# Side-chain edits in a minibinder against an HPt domain

The site on this histidine-containing phosphotransfer (HPt) domain protein from Chitinophagaceae posed a mixed chemical problem. Its largely helical surface placed leucine, valine and methionine beside aspartate and lysine, so a binder had to cover nonpolar side chains while accommodating nearby charges.

Target sequence: MAGTNNYDLSLLEQLDDKSALLDVLDLFLKDTPEQVRQLALSTRAGEWESVSELAHKLKGSLSMLQAKSLVNQLASIEKTAKSAEDKTPIAGWVVEVEATFEVFRAELTKEVNMIRKEIG

Starting binder, 82 residues: MSEREKLELQLRQQKALYAPFKEWYFNTLEELRRLDEAGKEGKVSEEEYKKKRKEIKRKLRIIARAMRLPKKVIRRLKEELQ

Predicted starting complex, target first:
């Protein structure tokens, strides 16, 4: 199974421990949906410091998986929440992140299940 | 490329692998500190506090395990470059 254009595990595969890799991916899949939900809630509430912090955290986590589309979107959100006068674009970008994240989450979950099956 | 330049490239690559794990570990430590403060202030039940603390400590162990190899490689490369 090859990776998808939504992520690439080649960086994490350098860990040279499949059990450690799976534990890391399981933690990632457990934590990130709540962070995306909180990003959306904070955006709706106009809590821009929280938006910037959540976008920064998600960007760091998703960079490990080389999820370039999500990383680029989160970088724009983080920068605009920190420093732009006009915050209006953020809401639309967060909607895009939510949609892209759900596709990514489904694909990564399938990959994790495949790796676990291979280990046996 | 010289041998020194090859070692410097390897060091940069290993730091790029290590840095996001280090940041994730630090953020997880911050979660633990906030939970401990909430517990001291009575903002969470004792039962919920113990459960969440155990989960965060497990998460720290998993991240630390993943960091072990790149941390060793970085140390060795820095020693070779001295």
């Amino acid at each position: 199974m090859a990776g998808t254009n939504n992520y690439d595990l080649s960086l994490l595969e350098q860990l040279d421990d499949k059990s450690a890799l799976l534990d890391v991916l399981d933690l990632f899949l457990k934590d990130t949906p709540e962070q995306v939900r909180q990003l959306a809630l904070s955006t709706r509430a106009g809590e821009w410091e929280s938006v910037s912090e959540l976008a920064h955290k998600l960007k760091g986590s998703l960079s490990m998986l080389q999820a370039k589309s999500l990383v680029n979107q989160l970088a724009s959100i983080e920068k605009t929440a920190k420093s732009a006068e006009d915050k209006t674009p953020i809401a639309g970008w967060v909607v895009e992140v939510e949609a892209t994240f759900e596709v990514f989450r489904a694909e990564l979950t399938k990959e994790v299940n495949m790796i676990r099956k291979e280990i046996g | 490329m010289s041998e020194r330049e090859k070692l410097e490239l390897q060091l940069r690559q290993q730091k790029a692998l290590y840095a996001p794990f280090k940041e994730w570990y630090f953020n997880t430590l911050e979660e633990l500190r906030r939970l401990d403060e909430a517990g001291k202030e009575g903002k969470v039940s004792e039962e919920e506090y113990k459960k969440k603390r155990k989960e965060i400590k497990r998460k720290l162990r998993i991240i630390a395990r993943a960091m072990r190899l790149p941390k060793k490689v970085i140390r060795r490369l820095k020693e070779e470059l001295q």

All structures and binding outcomes here were predicted by computation, and none was measured. Each candidate was compared with the baseline, the best design up to that point. Edited positions belong to the binder.

## Candidate 1: F21→Y and E23→D

Combining F21→Y and E23→D on helix 1 gave a predicted loss. F21 had packed against target L12, L15, V24 and M64, whereas the more polar tyrosine exchanged L15 and V24 for L11. The shorter aspartate lost the hydrogen bond from E23 to target H56. Either edit could have been responsible.

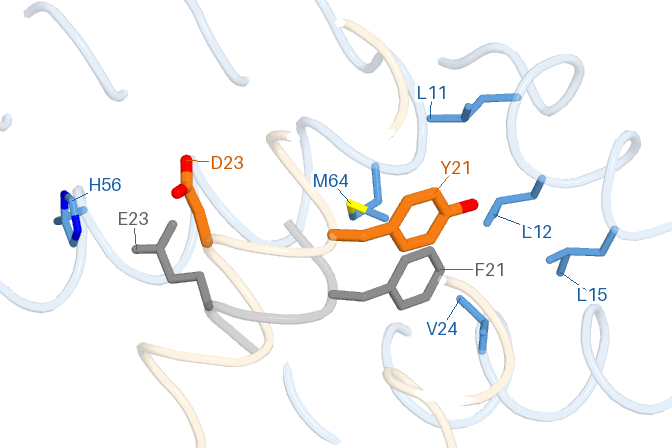
F21→Y and E23→D near target L11, L12, L15, V24, H56 and M64, with old side chains gray, new ones orange and target residues blue. In every panel, a dashed line is a polar contact in that particular model; only those that persist from model to model count as bonds in the text.

## Candidate 2: E23→R

E23→R left predicted affinity about level. The hydrogen bond to target H56 disappeared, while binder W24 picked up target F28. That bond therefore seemed dispensable, and the starting design remained the baseline.

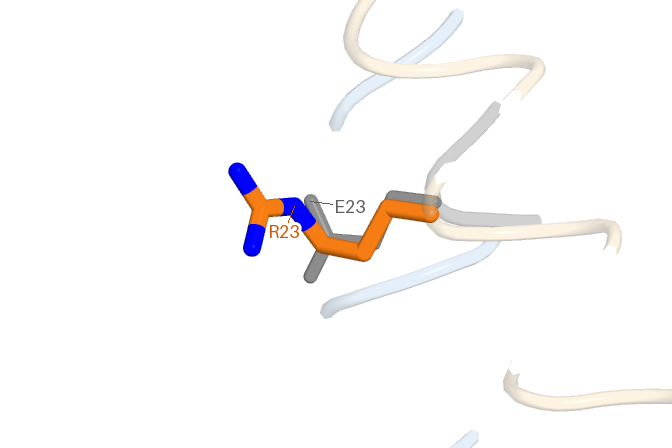
E23→R, with the old binder laid onto the new pose and no target residue near enough to draw.

## Candidate 3: F21→I and I62→W

F21→I together with I62→W caused a large predicted loss. The binder could no longer be placed reliably on the target, so no new contacts could be read. I62, on helix 2, had rested against target D23, V24 and L27. Tryptophan may have crowded that spot, but its effect could not be separated from removing the ring at 21.

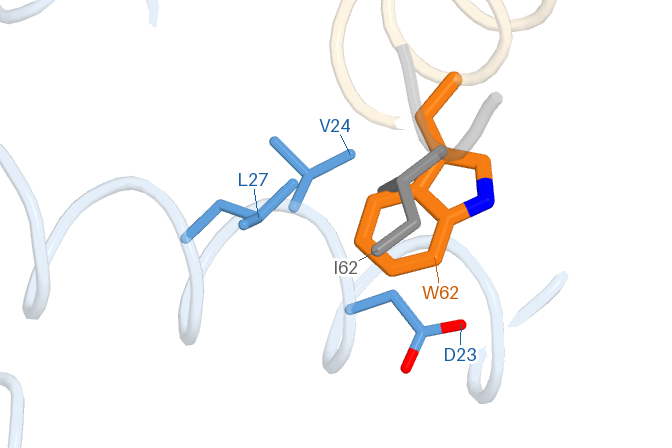
I62→W beside target D23, V24 and L27.

## Candidate 4: P20→L and L77→A

P20→L with L77→A produced a large predicted gain and became the baseline. Proline had reached only target M64, while leucine also covered G60 and S63. Position 77 had no stable target contact in either form.

The interface also shifted. Binder Q13 packed on target L11, binder Q14 hydrogen-bonded to the L11 backbone, and both glutamines bonded to target Q14. Binder F21, I62 and A66 lost target L12, V24 and L15, respectively. Leucine plausibly filled the space over the glycine and regularized helix 1, although neither edit was tested alone.

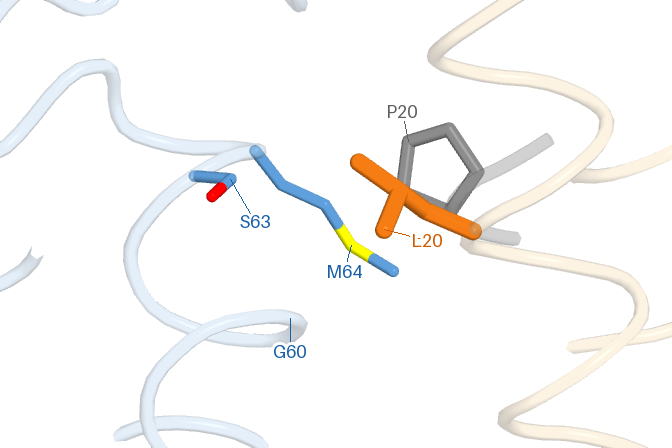
P20→L beside target G60, S63 and M64.

## Candidate 5: Q14→D and R58→E

Predicted affinity was lower with Q14→D and R58→E. The short aspartate lost the bond to the target L11 backbone and only grazed target Q14, which also lost its bond to binder Q13. Binder L17 slipped off target L15 and M64. Position 58 made no lasting contact before or after, making the glutamine edit the likelier cause.

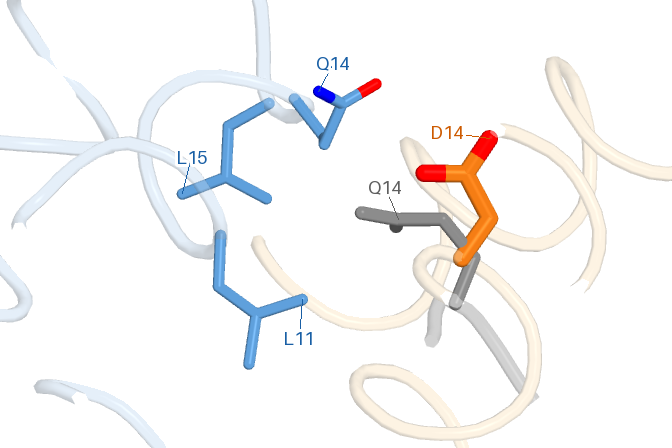
Q14→D near target L11, Q14 and L15.

## Candidate 6: F21→L

F21→L resulted in a predicted loss. Phenylalanine had spanned target L15, V24 and M64, but leucine kept only M64, and binder Q14 lost its bond to the L11 backbone. New packing by binder I62 and A66 apparently did not compensate in this baseline.

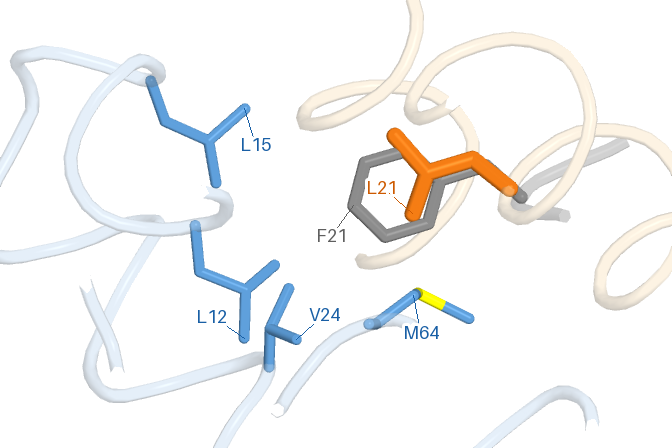
F21→L among target L12, L15, V24 and M64.

## Candidate 7: Q13→S and R65→S

Q13→S and R65→S together made little predicted difference and were not kept. S13 gave up the bond to target Q14 and most of the contact with L11. On helix 2, S65 lost the arginine's salt bridges to target D17 and D23 and its packing on A20. Exposed salt bridges often yield little net benefit because water competes for the charges, which may explain the tolerance.

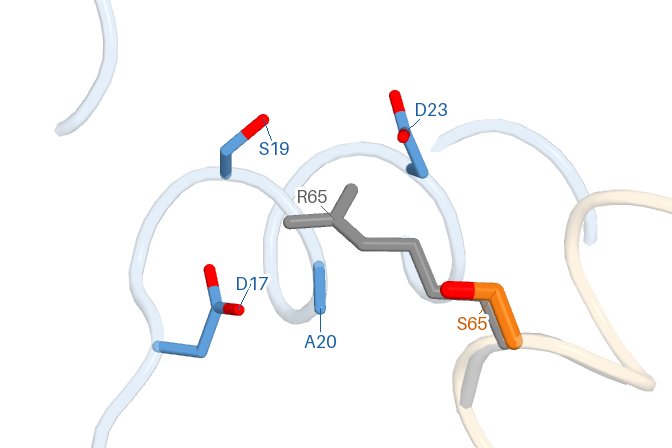
R65→S near target D17, S19, A20 and D23.

## Candidate 8: R65→Y

R65→Y brought a predicted gain and was carried forward. Tyrosine replaced the salt bridges with a hydrogen bond to target D17 and still packed on A20. Its rigid ring and polar tip may have suited this meeting of a small nonpolar residue and an acid better than flexible arginine did.

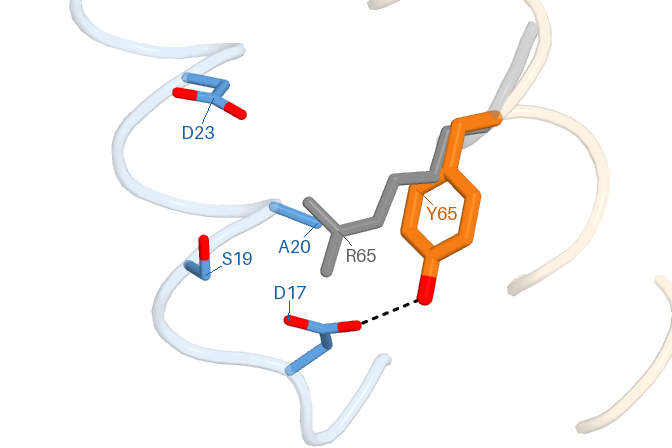
R65→Y near target D17, S19, A20 and D23.

## Candidate 9: F21→L

On the baseline carrying Y65, F21→L lowered predicted affinity. Leucine retained target M64 but lost L12, L15 and V24. Binder L17 also left target L12 and M64, and binder Q14 lost its backbone bond, suggesting that the ring helped seat helix 1 in this pose.

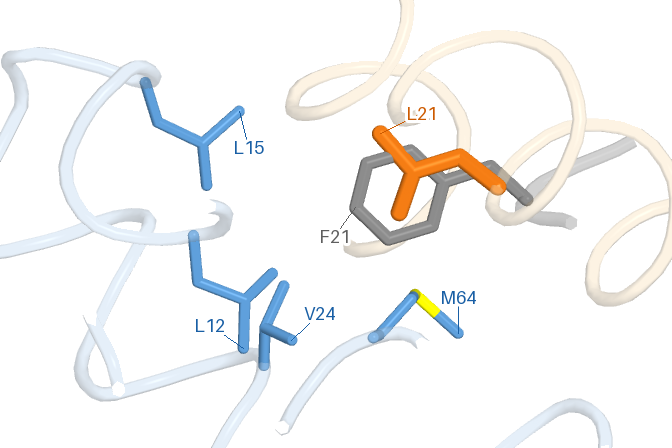
F21→L with target L12, L15, V24 and M64.

## Candidate 10: Q14→H

A predicted loss followed Q14→H. Histidine still bonded to target Q14 but no longer to the L11 backbone. Binder L17 and F21 both lost target L15, and a new salt bridge between binder K72 and target D16 did not offset the changes. Like aspartate, histidine apparently could not reproduce the reach and geometry of the glutamine amide.

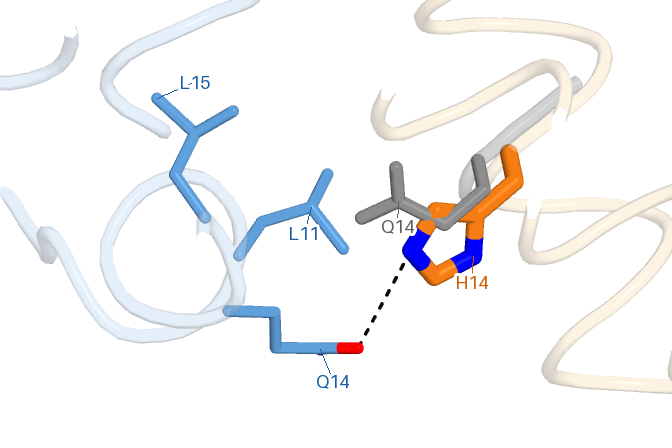
Q14→H near target L11, Q14 and L15.

## Candidate 11: R58→K

With R58→K, predicted affinity was essentially unchanged, and the baseline stood. Arginine had merely brushed target L27, and lysine found no stable partner, as befitted a conservative edit at the rim of the interface.

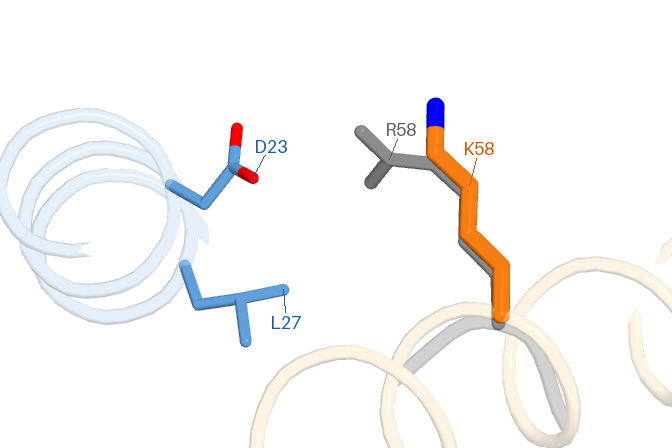
R58→K near target D23 and L27.

## Candidate 12: Y65→D

Y65→D led to a predicted loss. Both the hydrogen bond to target D17 and the packing on A20 vanished. Aspartate also brought negative charge toward target D17 and D23, a possible penalty that the neutral serine had avoided.

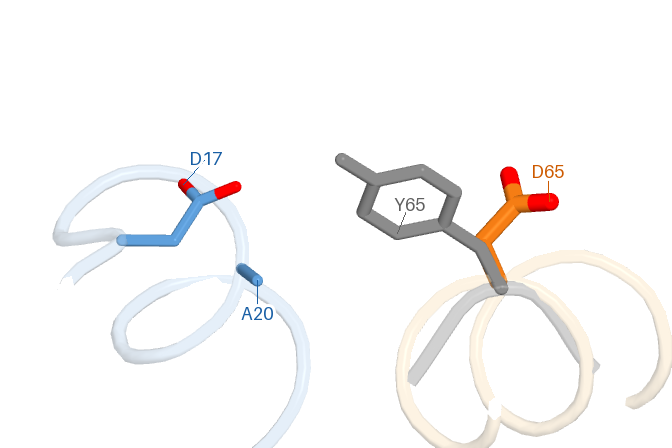
Y65→D beside target D17 and A20.

## Candidate 13: L69→A

Predicted affinity fell with L69→A. This helix 2 leucine had packed on target L15 and D17, and alanine reached only L15. Binder Q13 and Q14 lost their bonds to target Q14 and the L11 backbone, respectively, and binder L17 left L15. The larger side chain may thus have steadied that whole end of the interface.

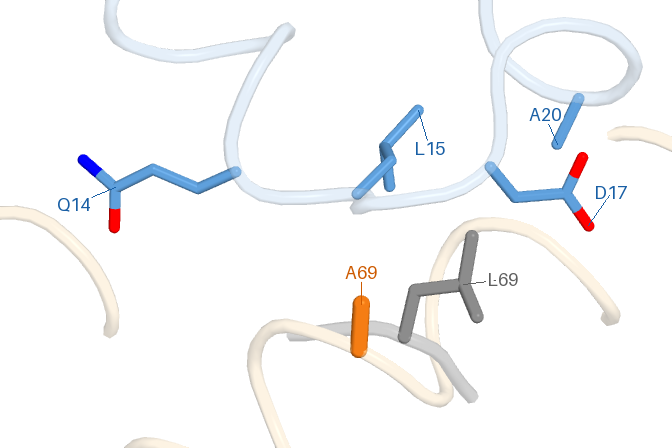
L69→A near target Q14, L15, D17 and A20.

## Candidate 14: P70→A

P70→A gave a predicted gain and entered the baseline. Proline had packed on target L15, which alanine scarcely met, and contact with target V24 passed from binder F21 to I62. These contacts did not explain the gain. Removing proline may have let the backbone settle more favorably.

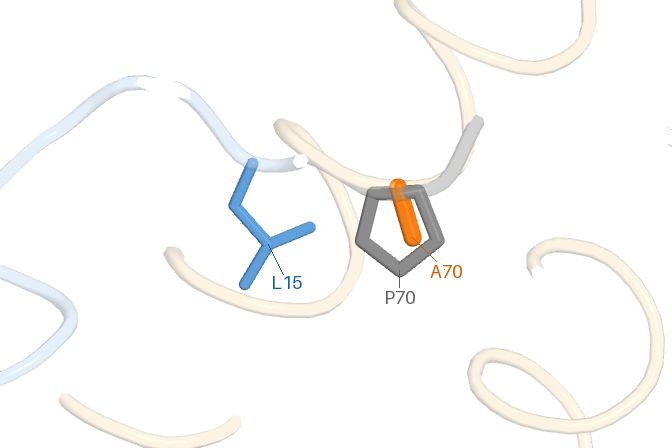
P70→A beside target L15.

## Candidate 15: F21→L

With A70 in place, F21→L was neutral in predicted affinity and was not adopted. Leucine lost target L12 and L15 while keeping M64. Unlike in the earlier tests, F21 had no V24 contact to lose, and the backbone bond of binder Q14 survived. The value of the ring seemed to depend on the surrounding pose.

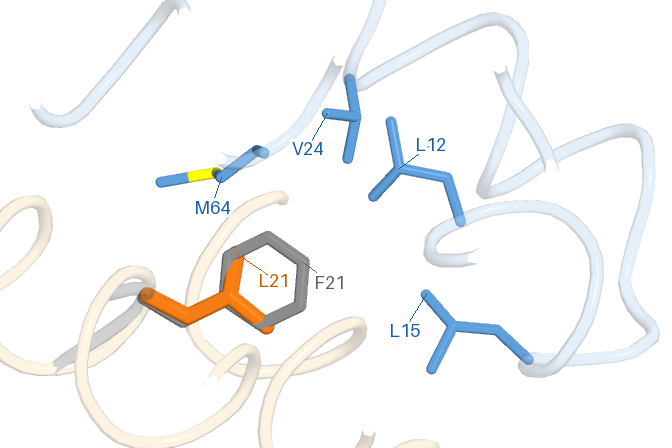
F21→L near target L12, L15, V24 and M64.

## Candidate 16: R58→E

R58→E had no appreciable predicted effect and was set aside. Arginine had only skimmed target D23, and glutamate made no stable contact. Tolerance of this charge reversal supported the inference that Q14→D had caused the loss in candidate 5.

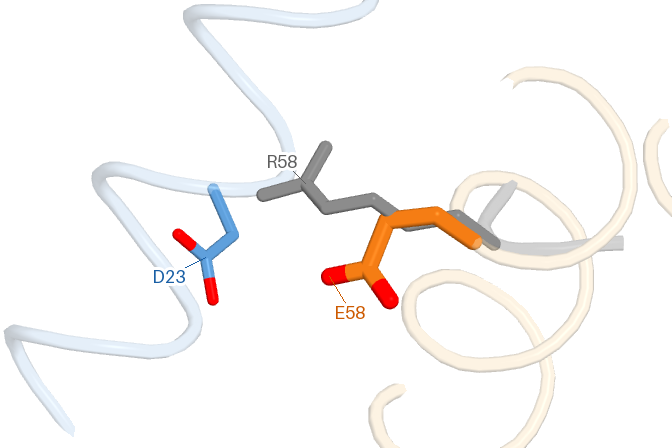
R58→E near target D23.

## Candidate 17: W24→L

Predicted affinity held steady after W24→L, and the baseline was retained. On helix 1, tryptophan had covered target V24, L27, F28 and M64, whereas leucine touched only M64. Binder F21 regained target V24, perhaps partly making up for the missing ring.

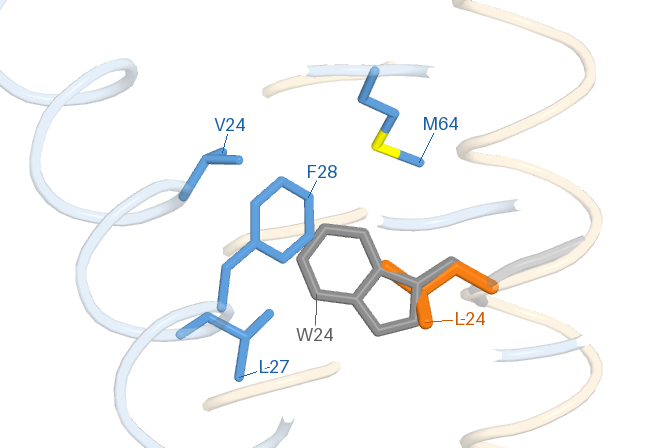
W24→L among target V24, L27, F28 and M64.

## The resulting design

Candidate 14 was the best overall, carrying P20→L, R65→Y, P70→A and L77→A. Its interface was confidently modelled, and its predicted affinity was much higher than that of the starting binder.

Final sequence: MSEREKLELQLRQQKALYALFKEWYFNTLEELRRLDEAGKEGKVSEEEYKKKRKEIKRKLRIIAYAMRLAKKVIRRAKEELQ

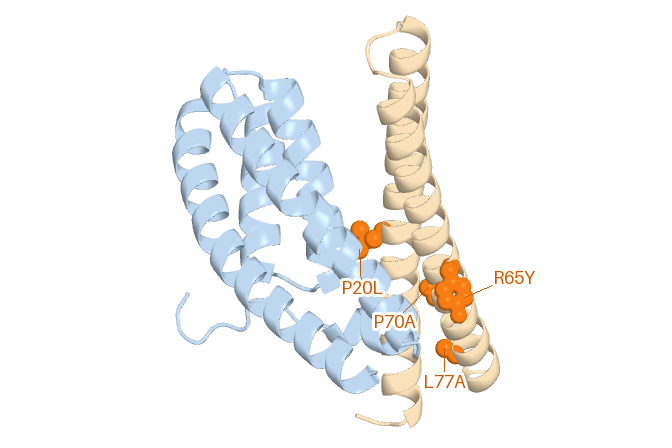
The final complex, with the target pale blue, the binder pale orange and side chains that differ from the start as orange spheres.

## What the predictions favored

The predictions favored broad nonpolar coverage. Binder L17 and F21 covered target L12, L15 and M64, while W24 and I62 covered V24 and L27. Leucine at 20 extended the patch over G60 and S63, though its gain came jointly with L77→A. Phenylalanine was the safest choice at 21, even though the final baseline tolerated leucine there or at 24.

Around that patch, the models preferred glutamine at 14 to reach the target L11 backbone, tyrosine at 65 to engage D17 and A20, leucine at 69, and alanine over proline at 70. Binder K59 paired with target D31 but was never varied, while positions 23 and 58 each tolerated a charge reversal. The edits to avoid, as predicted, were histidine and probably aspartate at 14, aspartate at 65, alanine at 69, and the pairings of F21→Y with E23→D and F21→I with I62→W.